How do you hold on to a surface that is part grease and part charge? The target here, an antitoxin Xre/MbcA/ParS-like toxin-binding domain-containing protein from Candidatus Yanofskybacteria, presents helices bearing aromatic and aliphatic side chains next to clusters of aspartate and glutamate. A binder has to cover the oily parts without stranding polar groups that would otherwise be satisfied by water.

The target sequence is: MKNKTTYSQLGKTLGLTDEEFFLLNSAITDNYDIDIPDGEREESIGFRCLNDLMAHIKLLCETVDLLKEVFPDEKIARWFKAKNQLFGGRIPLEIAETQEGAQKLKSFANWLAGHNLCS

The starting design, a helical minibinder of 92 residues, is: MFRLLLRILRFLRRREEEEEEEGSEEERRLVYRIYNAIMSVIEEILEKYEDKSDEEIEEKISDFLFEVEMLMKTSGDKKEVIEFLREKLEEL

Predicted starting complex, target first:
């Protein structure tokens, strides 16, 4: 069975207090709170927004799972909170708030986990 | 159903601000627990219902969110809401 990080485990693994995790989730959710045109209340549009939100969170869970292959949990938490030259001196946790940032974090974690080390 | 989710999350954000102003650390922690539990139930539904049609999944999530909103509006006890959410997660 894969050691899969769930939503309930994500905040703890990132070393976030309950408040910090609440604020992170609020910031992420705001990306998907888009204005829907009047008279266009398709269930599929709302379902797509939900799927996009949960996919964003899943990118972070997958990033954590990849980082666990190379780092202990304490180092993962420190990594997410430390300024990083690979992200222009920005903190990975701040980058995680956008879809583009979350994708970059996963790509980096893939590289670190040795997915580029296969012969 | 996404607007229903957003309405619930905004309500929780407002409650968290109110509890912070009153200095009620325990009540703030209960707000965070409710938020996390709601998202965890949604995650579980999406995983377990992956093979179902979009309509079936949307109906399941909408029914859940409607129950949560009704309970939050009628209950003055955040612990009651948390227990409901725990039961829902266990049923999945």
């Amino acid at each position: 069975m894969k050691n899969k990080t769930t939503y309930s485990q994500l905040g703890k693994t990132l070393g976030l207090t309950d408040e910090e995790f609440f604020l992170l989730n609020s910031a992420i959710t705001d990306n998907y709170d888009i204005d829907i045109p009047d008279g266009e209340r398709e269930e599929s549009i709302g379902f797509r927004c939900l799927n996009d939100l949960m996919a964003h969170i899943k990118l972070l869970c997958e990033t954590v799972d990849l980082l666990k292959e190379v780092f202990p949990d304490e180092k993962i938490a420190r990594w997410f909170k430390a300024k990083n030259q690979l992200f222009g001196g920005r903190i990975p946790l701040e980058i995680a708030e956008t879809q583009e940032g979350a994708q970059k974090l996963k790509s980096f974690a893939n590289w670190l986990a040795g997915h580029n080390l296969c012969s | 159903m996404f607007r229903l989710l957003l309405r619930i999350l905004r309500f929780l954000r407002r409650r968290e601000e109110e509890e912070e102003e009153e200095g009620s650390e325990e009540e703030r922690r209960l707000v965070y627990r409710i938020y996390n539990a709601i998202m965890s139930v949604i995650e579980e539904i999406l995983e377990k219902y992956e093979d179902k049609s979009d309509e079936e999944i949307e109906e399941k999530i909408s029914d859940f969110l409607f129950e949560v909103e009704m309970l939050m509006k009628t209950s003055g006890d955040k612990k009651e809401v948390i227990e409901f959410l725990r039961e829902k997660l266990e049923e999945l």

Every structure and outcome here comes from computation, and no affinity has been measured. Each mutant is built on the current lead and compared with it, beginning with the starting design. Substitutions always refer to the binder.

If the F2Y+E43S mutant were made, would it lose its grip on the target?

Prediction: No, its grip would tighten. In the binder's first helix, Y2 keeps the phenylalanine's packing against target G46, C49 and L50, reaches I36, and adds a hydrogen bond to the backbone of target Y32. Tyrosine plausibly suits a greasy pocket with a polar rim. In the second helix, S43 still touches target Y7 but gives up the glutamate's backbone hydrogen bond there and its contacts with T6 and M54. Binder R3 also gains a salt bridge to target D38. The credit can't be divided, and both substitutions enter the current lead.

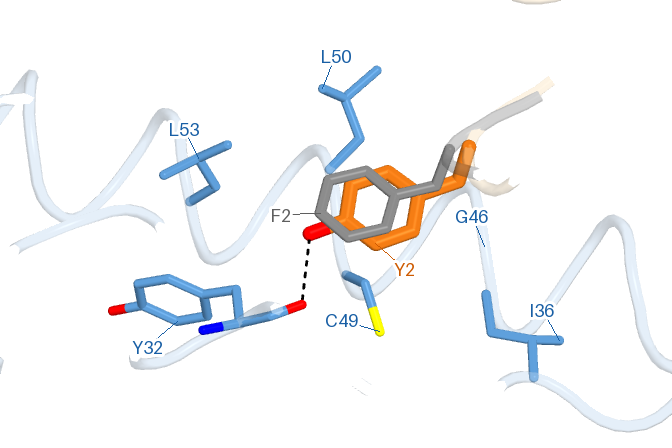
F2Y, with the old side chain in gray, the new one in orange, and target residues including Y32, I36, C49 and L50 in blue. The close-ups each come from a single predicted structure, whose polar contacts are dashed; the text counts only contacts that most of the models share.

If you tried L6F+R33W, what would you anticipate for binding?

Prediction: Essentially no change. Binder L6 touches only target D33, while F6 also reaches T29 and Y32. On the second helix, R33 rests against target D18, which W33 only grazes. Gains and losses may cancel, and the current lead stays.

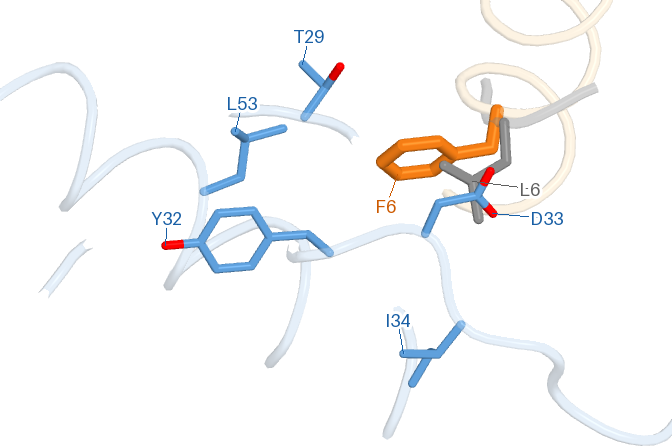
L6F beside target T29, Y32 and D33.

Would Y35Q make a stronger or a weaker binder?

Prediction: Weaker. Binder Y35, on the second helix, lies against target F22 and N25 and hydrogen bonds to T29. Glutamine keeps only the F22 contact. A flexible amide probably covers this stretch of target helix less well than a flat ring, so the tyrosine stays.

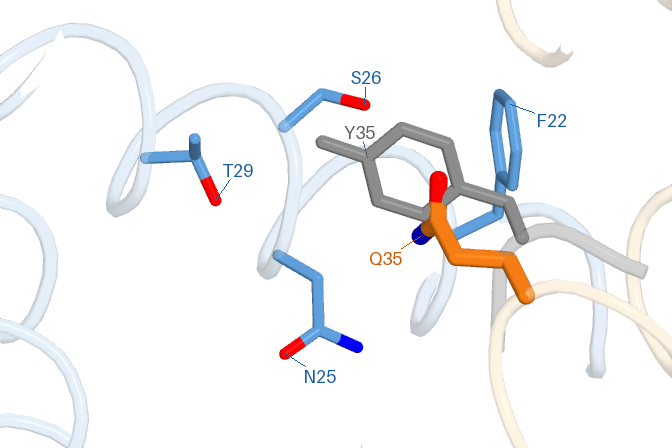
Y35Q with target F22, N25, S26 and T29.

Quick question: does I42L improve binding?

Prediction: Yes, binding goes up. The local contacts don't explain why, since binder I42 touches target L50 and M54, while L42 touches only M54. Farther away, binder L9 picks up target T29, Y35 picks up S26, and R3 hydrogen bonds to the backbone of P37, though a few other contacts vanish. Leucine generally suits helices better than the beta-branched isoleucine and may let the binder settle differently. I42L joins the current lead.

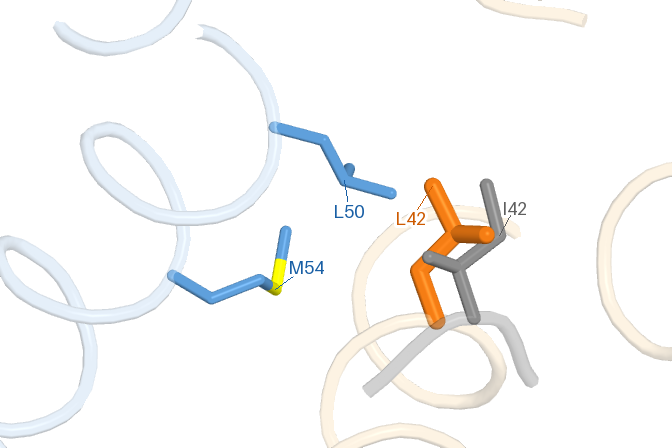
I42L next to target L50 and M54.

Assuming S40V+L46F were built, would it beat the current lead?

Prediction: Most likely, yes. Both positions lie on the binder's second helix. V40 keeps the serine's contact with target S8 and adds F21, while F46 keeps the leucine's contacts with target L50 and M54 and adds N51. Covering more of the target with nonpolar side chains is a reasonable explanation, although neither substitution is tested alone. Both are carried forward.

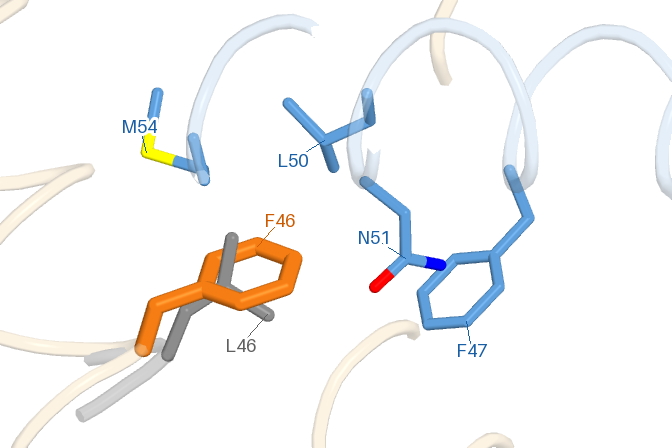
L46F among target F47, L50, N51 and M54.

How does N36D+I57V change binding?

Prediction: It erodes binding. Binder N36 sits against target F21 and F22, hydrogen bonding to N25 and to the backbones of D18 and F22. Aspartate has nearly the same shape, but loses the D18 bond and puts a negative charge beside that acid. The salt bridge from binder R29 to target D18 disappears too. On the third helix, V57 gains a contact with target F47 that isoleucine lacks. Repulsion seems the likelier cause of the decline, and neither substitution is kept.

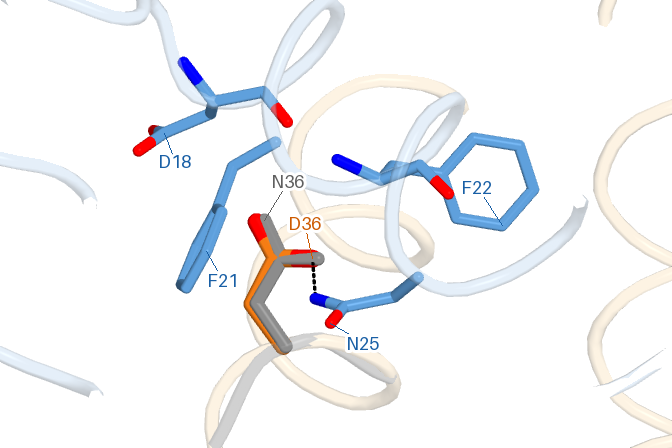
N36D with target D18, F21, F22 and N25.

Would the Y32H+V40G mutant lose its grip?

Prediction: No, its grip stays about the same. Binder H32 covers target D18, E19 and F22 just as the tyrosine does. G40 loses target F21 and scarcely reaches S8, while binder M39 gains target Y7 and I57. The valine appears dispensable, at least in this pairing. The current lead is unchanged.

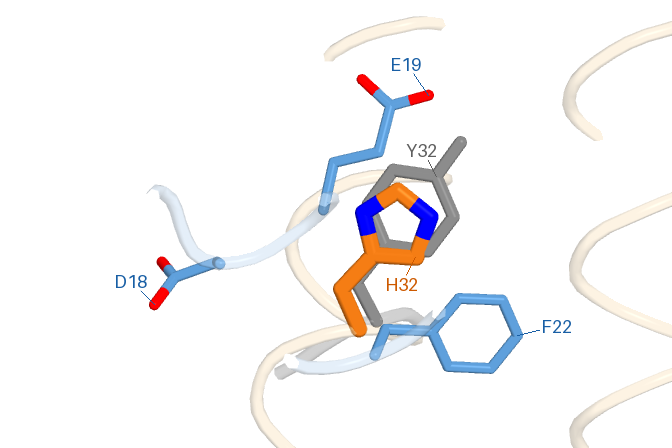
Y32H against target D18, E19 and F22.

What would you expect for binding from M1W+R29D?

Prediction: A steep decline. At the binder's N-terminus, W1 extends the methionine's contact with target L50 to G46 and F47. On the second helix, D29 replaces the arginine's salt bridge to target D18 with two negative charges side by side. That reversal is the natural suspect, though a cost from the bulky tryptophan can't be excluded. The pair is dropped.

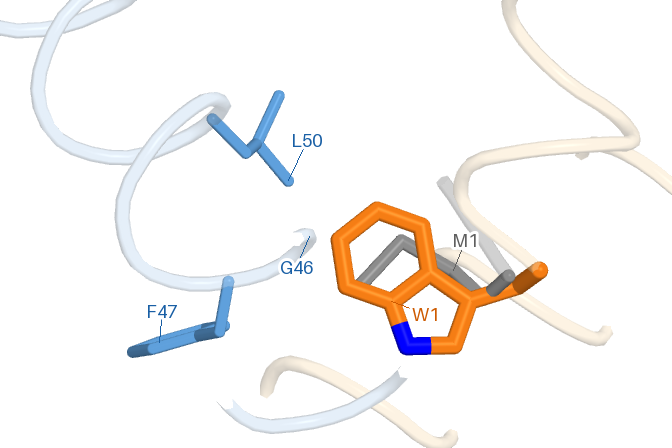
M1W beside target G46, F47 and L50.

If E47Y were made, would you call the result stronger or weaker?

Prediction: Neither; it is comparable to before. Binder E47 forms a salt bridge with K4 in the target's N-terminal loop, and tyrosine packs against that lysine instead. Exposed salt bridges often contribute little because water competes for both partners, which may apply here. The current lead keeps E47.

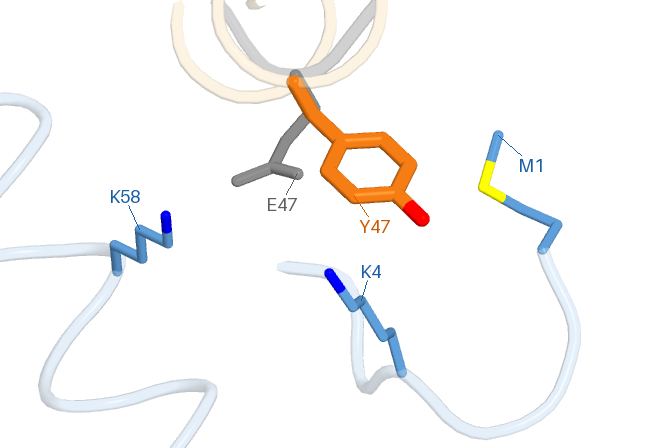
E47Y near target M1, K4 and K58.

Does S43W+E47Q make the binder hold the target better?

Prediction: No, binding stays about the same. Binder S43 touches only target Y7, whereas W43 also spreads over M54, I57, K58 and C61. Q47 gives up the salt bridge to target K4 and finds no lasting partner. There is evidently room for a large ring at position 43, but the extra contact brings this pair no net gain, and it is set aside.

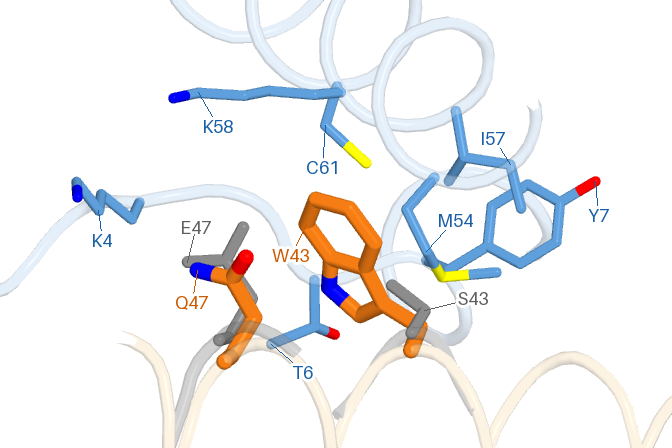
S43W+E47Q with target residues including K4, Y7, M54, I57 and K58.

Would E20R outdo the current lead?

Prediction: Probably not; they would be even. Neither glutamate nor arginine at this spot on the binder's first helix makes sustained contact with the target. Even against an acidic surface, a positive charge seems to need a partner within reach. E20 remains.

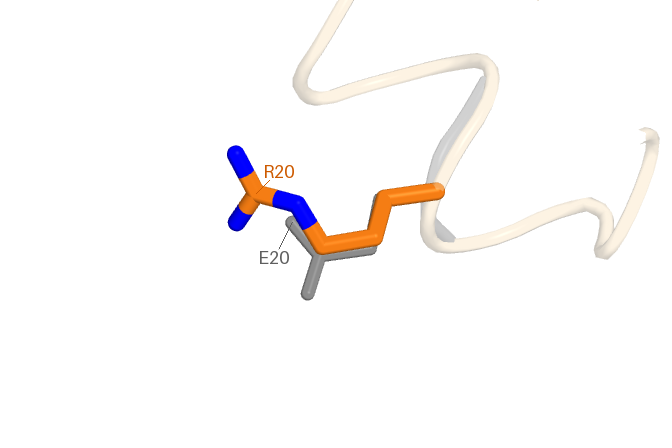
E20R, with no target residue close enough to be drawn.

Briefly, what does E47L+E50K do to binding?

Prediction: It leaves binding much as it is. Binder L47 loses the salt bridge to target K4. In the following loop, E50 only brushes target K58, and K50 brings a positive charge near K4. Both look unfavorable, so the even result suggests that charge matters little at this edge. The current lead stands.

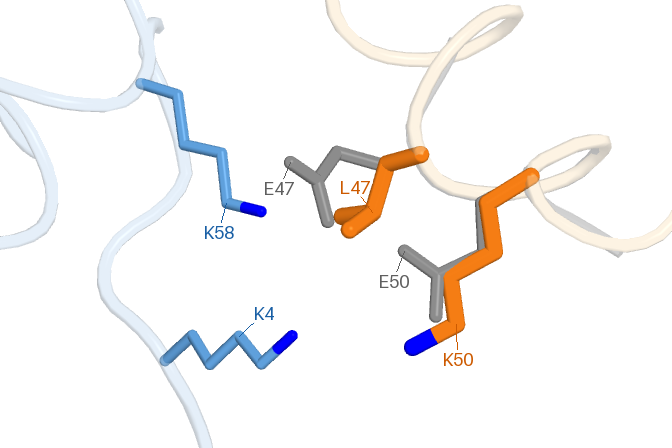
E47L+E50K near target K4 and K58.

If R13Q+N36W were made, would the binder lose its grip?

Prediction: Yes, its grip would loosen drastically. The mutant has no reliably modelled placement on the target, so only what it removes can be described. Binder R13 forms salt bridges with target D30 and D33, which neutral glutamine cannot do. Tryptophan replaces the compact, hydrogen-bonded N36 and may be too large for its place against target F21 and F22. Either could be responsible, and both are discarded.

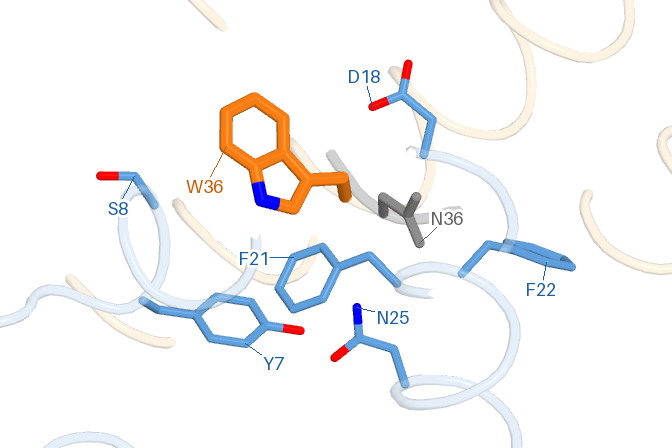
N36W with target residues including D18, F21, F22 and N25.

If you tried R29H+Y35H, what outcome would you anticipate?

Prediction: Essentially no change. Binder H29 trades the salt bridge to target D18 for a hydrogen bond, so a neutral donor may be enough there. H35 loses target S26 and the hydrogen bond to T29 but, unlike the earlier glutamine, stays against both F22 and N25. This suggests that a ring matters more than the tyrosine hydroxyl. The current lead keeps R29 and Y35.

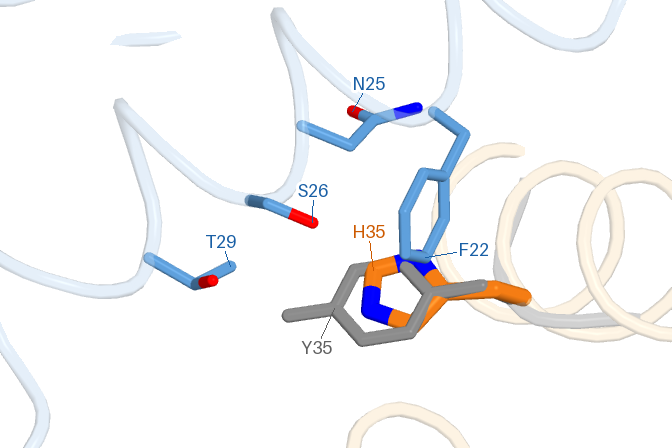
Y35H with target F22, N25, S26 and T29.

Would Y32I+N36V give a stronger or a weaker binder?

Prediction: Much weaker. Binder I32 holds on to target F22 but loses D18 and E19. V36 still lies against target F21 and F22, yet its side chain cannot hydrogen bond, and all the asparagine's bonds go. Binder R29 and R33 also let go of target D18. The pair seems to strip a polar patch of its partners, and two beta-branched residues may strain the helix as well. Neither is kept.

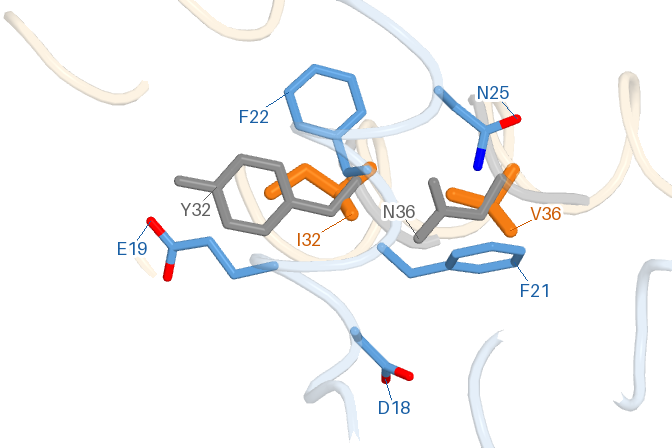
Y32I+N36V against target D18, E19, F21, F22 and N25.

Does L6M improve binding?

Prediction: No, binding stays about the same. Methionine rests on target D33 as leucine does, making this an exchange of similar nonpolar side chains. Binder R13 loses its salt bridge to target D30 at no apparent cost. L6 stays.

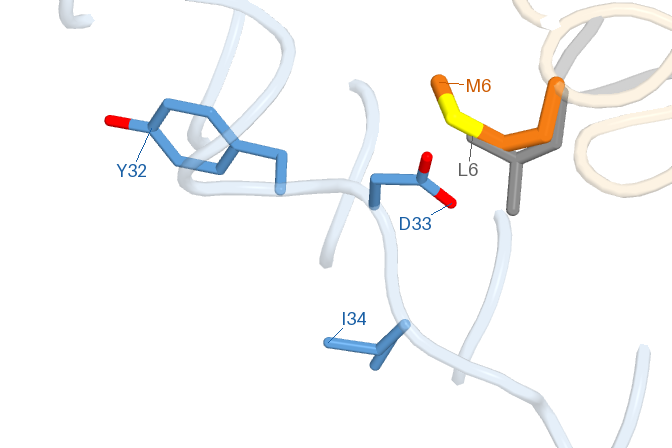
L6M beside target Y32, D33 and I34.

Assuming Y32Q+D63E were built, would it beat the current lead?

Prediction: Probably not; they would be level. Binder Q32 keeps target E19 and F22 but loses D18, while binder R28 gains a salt bridge to E19. Position 63, on the third helix, has no persistent target contact with either acid. Position 32 apparently needs no ring, which casts more suspicion on N36V in the Y32I+N36V mutant without isolating it. The current lead holds.

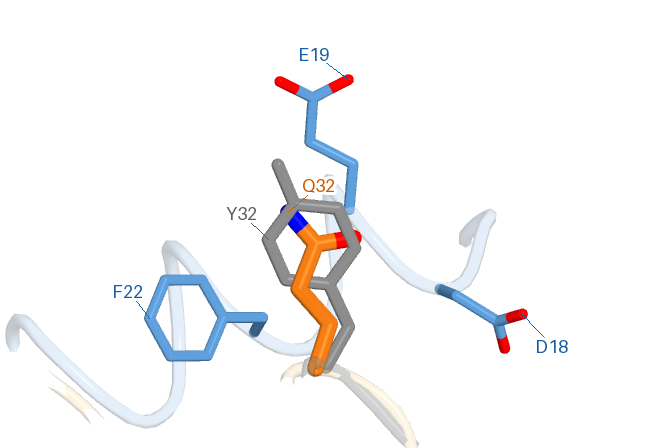
Y32Q with target D18, E19 and F22.

The best design overall carries F2Y+S40V+I42L+E43S+L46F. It has a confidently modelled interface and is predicted to bind far better than the starting design.

Its sequence is: MYRLLLRILRFLRRREEEEEEEGSEEERRLVYRIYNAIMVVLSEIFEKYEDKSDEEIEEKISDFLFEVEMLMKTSGDKKEVIEFLREKLEEL

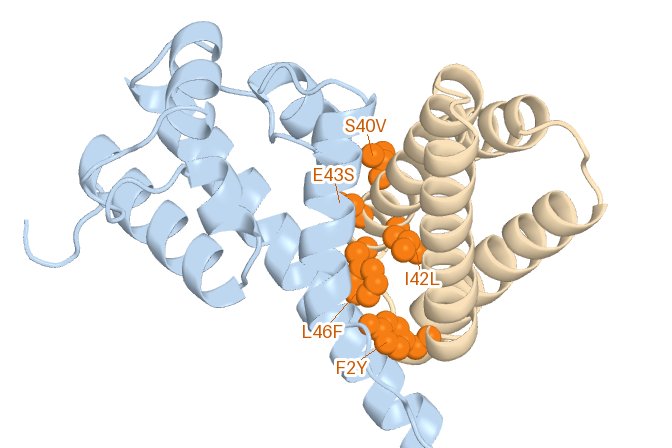
The final complex, with the target in pale blue, the binder in pale orange, and side chains that differ from the start as orange spheres.

So what does this target want? The predictions favor nonpolar cover for the patch around target L50 and M54, with leucine at binder position 42 and, as parts of paired substitutions, phenylalanine at 46 and a tyrosine at 2 that also bonds to the target backbone. They favor a ring at binder position 35, against target F22 and N25, and a small neutral hydrogen bonder at 36. Every mutant that replaces N36 fares worse, though each carries a second substitution.

Facing the acids, the favored design places binder R3, R10 and R13 along target D30 to E42, and a positive or hydrogen-donating side chain at 29 for target D18. Binder positions 6, 20, 43 and 47 look permissive, and 32 appears to accept polar replacements. The predictions argue against putting negative charge near target D18, swapping the ring at 35 for glutamine, or filling 36 with a bulky or purely greasy side chain.